# Side-chain edits in a minibinder against a Paenibacillus DUF3870 protein

Target, a DUF3870 domain-containing protein from Paenibacillus: MSGLINDISVNHNINLFENNIADYSNISNTAMFTGNARLPSGNALYEMLKVISCVIIVDLKTSTIIDASFTTLSPTANNYIRSLVIGFCLNDGFQVLAKRFDRHLHLTSKKSFIKSLEIAYQRYQDYLTEGKMKIGS

Starting 69-residue minibinder: SKRYRLRFYLPNMTDDEALELLENNDATLIDEDDDAAMYMFEYDNKIFIVTKAKEGVIAIFIMEEVDDE

Backbone model:
């Protein structure tokens, strides 16, 4: 279909959201986790988005977030929010991340960013539980 | 060591166009909740993650390997 993203030269504005390059030296031991959270009605800044999506890449040997991206309206916001999560060890508990967002992220949509990340975290926890059951077998 | 980048796009894409993209690329549903579904497919050695909100915009994340220099 002509709307397929494989023709990047036709859709120049998509490339404006370029993220930093990450070194995934342990890519074979990584996993992706995702989360979505609805914005409250009446949030004028994010009215067109409706939903905040979160993607995190986790190094499973160290349980650390090595890359992340969020639905945002600016590359600056995306890069800053990414910087709050990169390097975080998920075994330290989600409340540490939530407090970091509370301290550093002062947007009306803050709770939706935190919730999207919390859902991704919960899916990581589900993954660990499923893996322990398989190993125990 | 291999280097990768995770890119993010807000395409100007309708729901119908997104569904066609997903169908044409045999996308797999990888995540779904009350607010959105996320699909994944591979194309041109890249991994595409498409978030289709039940209301709202389509968002696309792309993970791709970058060449060593």
């Amino acid at each position: 279909m002509s709307g397929l993203i494989n023709d990047i030269s036709v859709n120049h504005n998509i490339n404006l959201f370029e993220n930093n390059i990450a070194d995934y030296s342990n890519i074979s031991n990584t996993a992706m986790f995702t989360g979505n959270a609805r914005l409250p009605s009446g949030n004028a800044l994010y009215e067109m988005l409706k939903v905040i999506s979160c993607v995190i890449i986790v190094d499973l040997k160290t349980s650390t977030i090595i890359d992340a991206s969020f639905t945002t309206l600016s590359p600056t916001a995306n890069n800053y929010i990414r910087s709050l999560v990169i390097g975080f060890c998920l075994n330290d508990g989600f409340q540490v991340l939530a407090k970091r967002f509370d301290r550093h992220l002062h947007l009306t949509s803050k709770k939706s960013f935190i919730k999207s990340l919390e859902i991704a975290y919960q899916r990581y926890q589900d993954y660990l539980t499923e893996g322990k059951m398989k190993i125990g077998s | 060591s291999k280097r990768y980048r995770l890119r993010f796009y807000l395409p100007n894409m309708t729901d119908d166009e997104a569904l066609e993209l997903l169908e044409n690329n045999d996308a797999t549903l990888i995540d779904e909740d009350d607010d959105a579904a996320m699909y994944m497919f591979e194309y041109d050695n890249k991994i595409f993650i498409v978030t289709k909100a039940k209301e709202g915009v389509i968002a696309i994340f792309i993970m791709e390997e970058v060449d060593d220099e």

The site spanned target strands (including A22–Y24, T34–R38, S53–V55 and D67–F70), neighboring loops and a helical patch around L4, I5 and I8, with R123 nearby. The binder presented five strands and a helix. All structures and effects described here are model predictions, and none was tested experimentally. Each variant was built on and compared with the reference, the best design up to that point.

## Binder strand 1

L6T was predicted to be unfavorable for binding and was dropped. Binder L6 had lain against target V55, A68 and S69, with a backbone hydrogen bond to N19. The variant could not be placed reliably on the target, possibly because the shorter, more polar threonine filled this patch poorly.

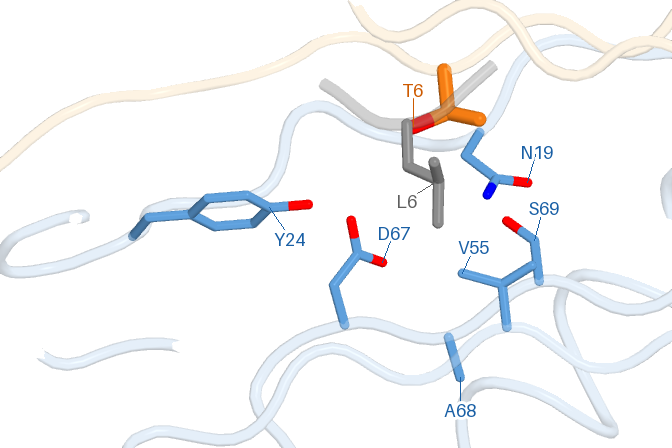
The L6T edit near target N19, V55, A68 and S69, with the old side chain gray, the new one orange and target residues blue. Dashes in these pictures mark polar contacts in a single prediction; the description keeps to bonds found in a majority of the models.

For L6H/M38V/V57H, the predicted change in binding was a decrease, and the starting design remained the reference. The binding geometry again became uncertain. Besides replacing L6, the edits altered M38, which had met target T34 and N36, and V57, which had met target M48 and L49. The result fitted a preference for leucine at position 6 but did not isolate it.

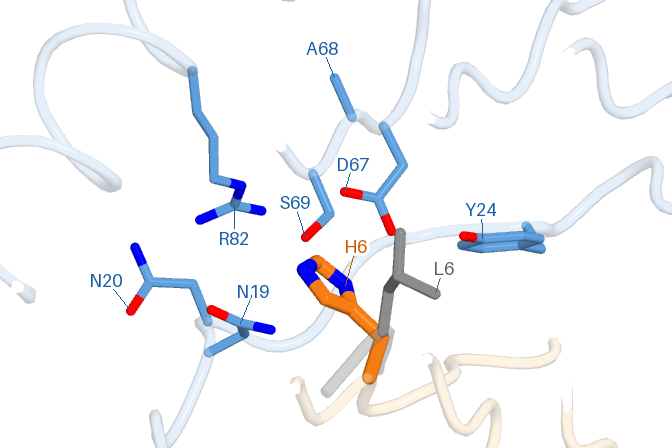
The L6H edit near target N19, Y24, A68 and S69.

## The sheet around target N36 and S53

With D35V introduced, predicted affinity held about steady, and the edit was not kept. Binder loop residue D35 had touched target R38, while valine also reached N36 and V51. These additional contacts brought no evident benefit, perhaps because the negative charge beside R38 was lost.

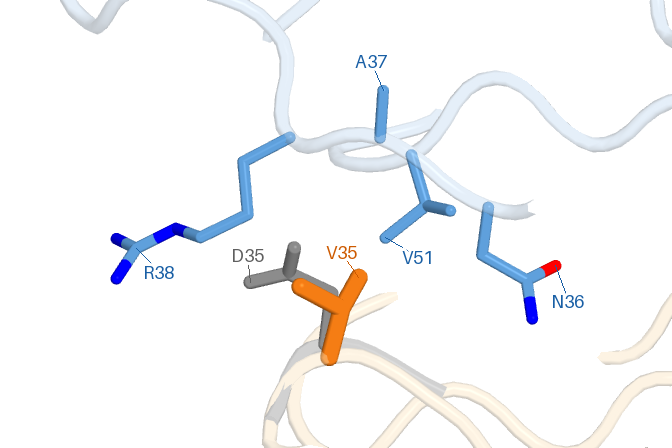
The D35V edit beside target N36, R38 and V51.

In the T51S variant, the binder's modelled hold on the target was stronger, making it the new reference. On binder strand 4, T51 had simply rested against target S53, whereas serine formed a hydrogen bond with it. Removing the methyl group may have let the hydroxyl orient toward its partner. Binder V66 also gained contact with target I21.

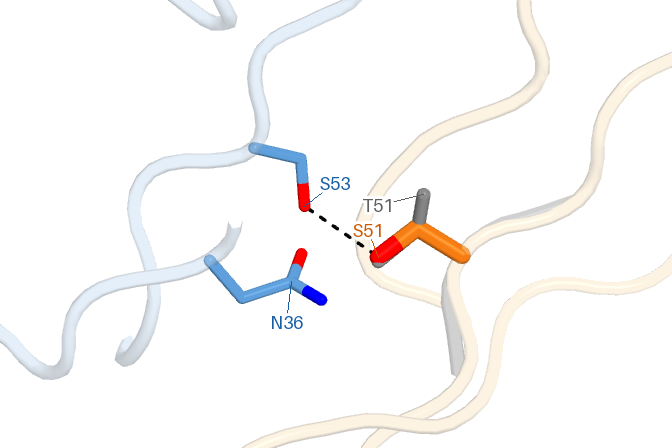
The T51S edit near target N36 and S53.

## The binder helix and strands 3 to 5

L21T/I60H/F61M was computed to be unfavorable and was set aside. Binder L21 had covered target L4 and I5, which threonine only grazed. H60 lost the marginal contact of isoleucine with target I8. M61 kept the phenylalanine's partners, target S53, V55, S69 and T71, and added F70, but the salt bridge from binder E55 to target R38 disappeared. Reduced hydrophobic cover of the target helix was one plausible cause.

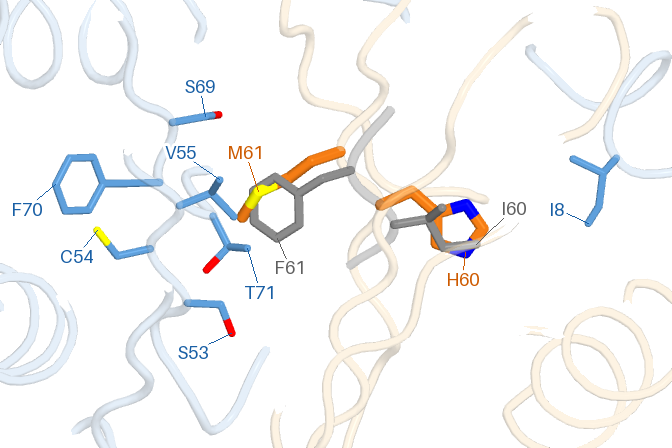
The F61M and I60H edits with target I8, S53, V55, S69 and T71.

The predicted effect of N24A/Y43P/A53K was a large decrease in binding, so the reference stood. No dependable bound arrangement emerged. Binder N24 had lacked a stable partner, Y43 had contacted target M1 and I5, and A53 had sat at the fringe of target R38 and V51. Proline could have disrupted binder strand 3, and lysine could have been repelled by target R38, but these effects were not separated.

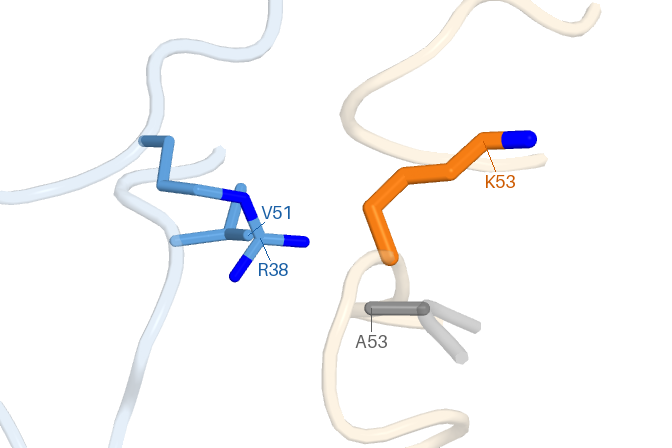
The A53K edit near target R38 and V51, with the variant superimposed on the reference pose.

With V57I in place, computed affinity was essentially unchanged, and valine was retained. Neither side chain made persistent contact with the target from this strand 5 position, so the extra carbon apparently had nothing to engage.

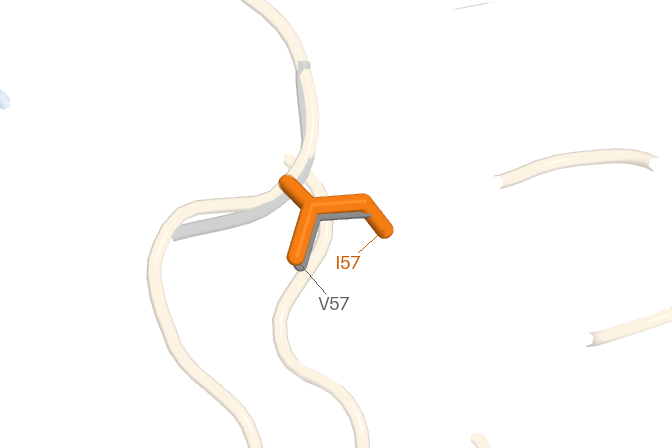
The V57I edit, with no target residue close enough to be drawn.

## Binder loops, strands and polar contacts

In the K2R/L10F/D31N/F61M variant, the modelled hold was weaker, and the edits were discarded. Binder R2 preserved the backbone pairing with target Y24, and F10 added target T71 and L73 to the leucine's contacts with F17 and L49. However, N31 traded the salt bridge with target R123 for hydrogen bonding. M61 retained only target V55, and binder L6 lost target V55 and A68. These losses may have outweighed the wider reach of F10.

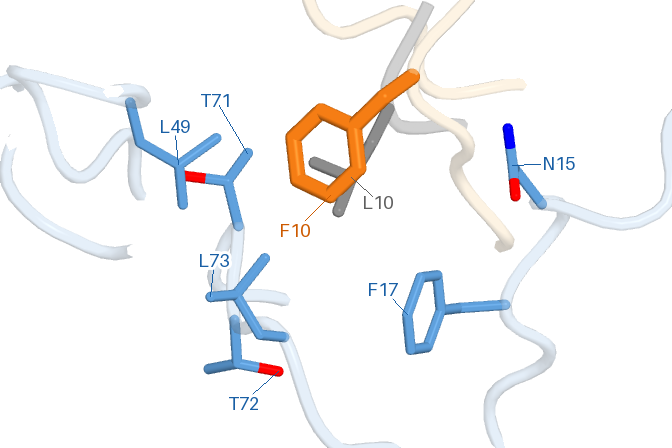
The L10F edit near target F17, L49, T71 and L73.

S1D/N25Q/I30S/F41K was unfavorable in the prediction and was not adopted. Binder D1 loosened the serine's contact with target S25 and placed a negative charge near target D23. Q25 gained a hydrogen bond to the backbone of target M1, and binder D33 gained a salt bridge with target R123. Positions 30 and 41 had no lasting target contact before or after. The contacts gave no clear explanation, though replacing two hydrophobic strand residues might have destabilized the binder.

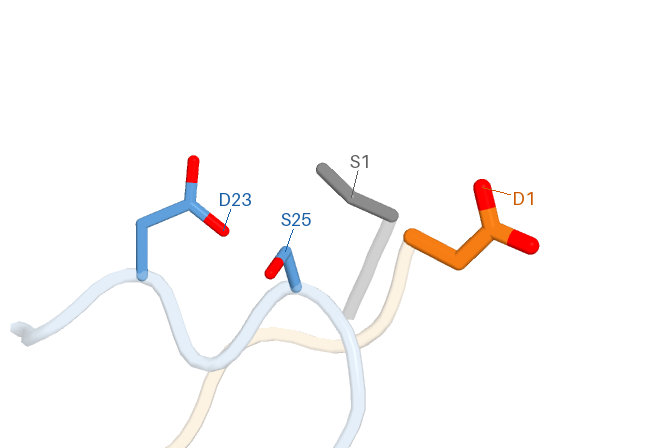
The S1D edit beside target D23 and S25.

For N12D, the calculation indicated no appreciable change in binding, and asparagine stayed. This binder loop residue had formed a backbone hydrogen bond with target H12, which the aspartate did not maintain. That bond therefore appeared dispensable.

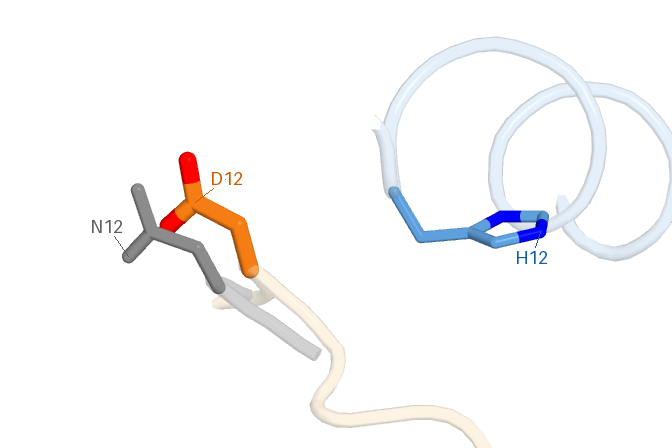
The N12D edit beside target H12.

## Contacts with target I5 and the central sheet

With R5N/Y9W/E17M/F48V introduced, predicted affinity fell, and the reference was unchanged. Binder N5 lost the arginine's contact with target I21, and M17 lost a glancing contact with target L4. W9 reached target I8 as well as L16, but V48 no longer met target I5 as phenylalanine had. Shortening the side chains at positions 5 and 48 may have cost more than tryptophan supplied.

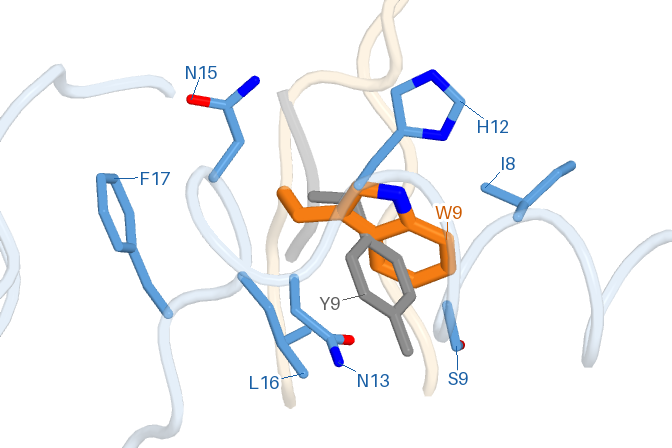
The Y9W edit near target I8, H12, L16 and F17.

In the single-edit F61M variant, the predicted hold was far weaker, so F61 remained. Its ring had spanned target S53, V55, S69 and T71, and with methionine the binder's placement became unreliable. Both earlier variants containing M61 had still docked, although both had lower predicted affinity. Flexible methionine could thus occupy the site, but probably supported the interface less well than a flat, rigid ring.

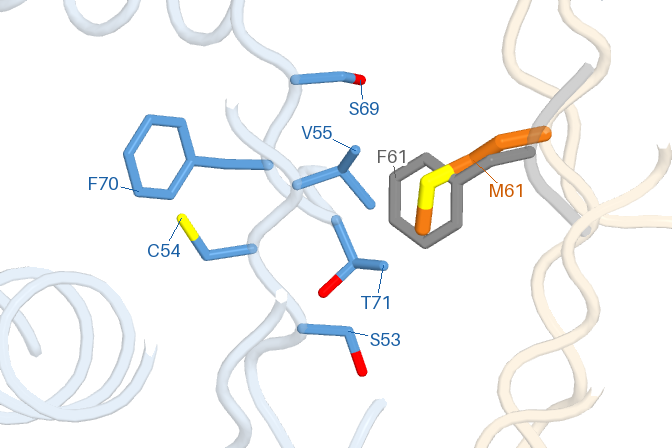
The F61M edit with target S53, V55, S69, F70 and T71.

## Around target R38 and R123

D31N/S51K/K54L/E55D was predicted to be unfavorable and was not carried forward. Binder N31 hydrogen-bonded to target T34 and R123 but could not form the salt bridge. K51 replaced the serine's hydrogen bond to target S53 with one to the backbone of target V51. L54 lost a slight contact with target R38, and the shorter D55 lost the glutamate's salt bridge to that arginine. Giving up both charge pairs was a likely contributor.

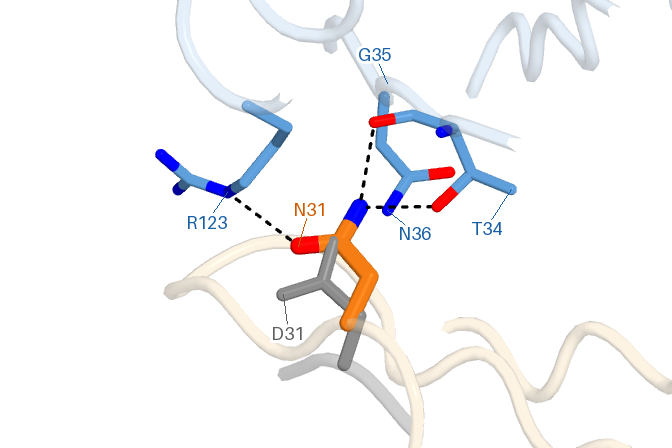
The D31N edit near target T34, N36 and R123.

## Binder strands 1 and 5

For R7Y/Y9K/V57I/D67P, the computed change in binding was an increase, and this variant became the reference. Binder Y7 exchanged contact with target L16 and a salt bridge to E18 for packing against N11 and F17. K9 also left target L16, instead touching N11 and hydrogen-bonding to the backbone of I8 and V10, whose carbonyls would suit a lysine amine. Binder Y43 gained a hydrogen bond to target N6, while binder F8 lost target F17. Positions 57 and 67 stayed clear of the target, and V57I alone had been neutral. The strand 1 pair was therefore the likelier source of the gain, although it was not isolated.

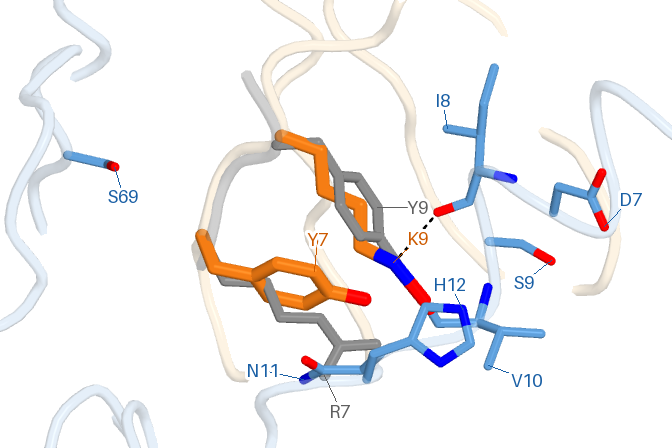
The Y9K and R7Y edits near target I8, V10, N11 and H12.

With A59G/M63I/E69Q introduced, predicted affinity rose, and all three edits were carried forward. Binder G59 lost a faint contact with target T71, I63 left target Y24 and only brushed M32 and I57, and position 69 remained unengaged. Elsewhere, binder S1 gained target S25, L10 gained target L73, and D31 gained a hydrogen bond to target N36, while other contacts with target R38, K50 and R123 were lost. The edited residues' own contacts did not explain the improvement, which may have reflected a small shift in docking.

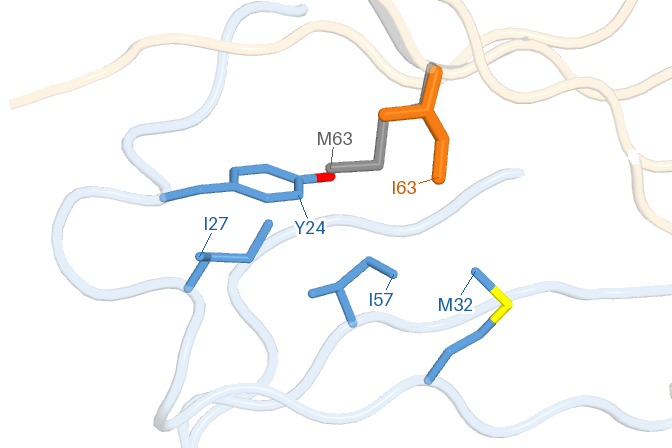
The M63I edit near target Y24, M32 and I57.

## The target helix at I5 and I8

In the N24D/L29I/E32K/F48K variant, the modelled hold was much weaker, and the reference was retained. The complex had no well-defined geometry. Binder N24 had only skimmed target M1, and L29 and E32 had lacked steady partners, but F48 had covered target I5 and I8. Placing a charge against these isoleucines was the most plausible cause, though the other edits could have contributed.

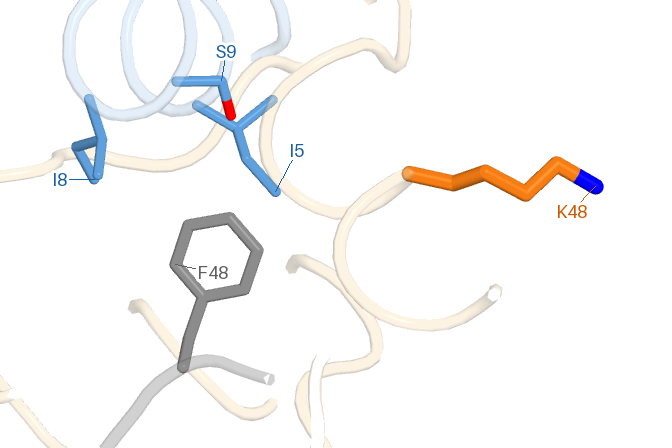
The F48K edit near target I5, I8 and S9, with the variant superimposed on the reference pose.

## Interface preferences

The best design combined R7Y, Y9K, T51S, V57I, A59G, M63I, D67P and E69Q. It was predicted to bind far better than the starting design, with a confidently modelled interface.

Final sequence: SKRYRLYFKLPNMTDDEALELLENNDATLIDEDDDAAMYMFEYDNKIFIVSKAKEGIIGIFIIEEVPDQ

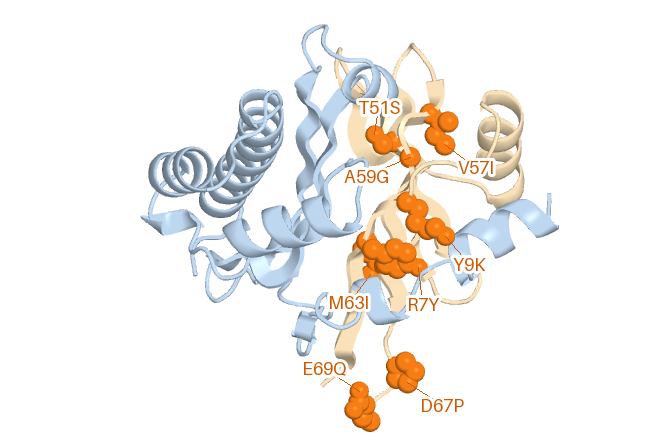
The final complex, with the target pale blue, the binder pale orange and side chains that differ from the start shown as orange spheres.

Single edits gave the clearest evidence. The predictions favored an aromatic ring at binder position 61 over target S53, V55, S69 and T71, leucine at position 6 against target V55 and A68, and serine at position 51 as a hydrogen-bond partner for target S53.

Combined edits suggested further preferences: large hydrophobic side chains at binder positions 21 and 48 for the target helix around I5, aspartate at 31 for target R123, and glutamate at 55 for target R38. Binder Y7 and K9 were favored as part of a group, ending up against target F17 and the backbone of I8, respectively. Backbone pairing of binder K2 and Y4 with target Y24 and A22 completed the modelled interface.

The predictions argued against methionine at binder position 61 and polar replacements at 6. Less directly, they disfavored small or charged residues facing target I5, and loss of the salt bridges to target R38 and R123. Positions 12, 35 and 57 tolerated the single substitutions tried, and additional contacts alone did not reliably raise predicted affinity.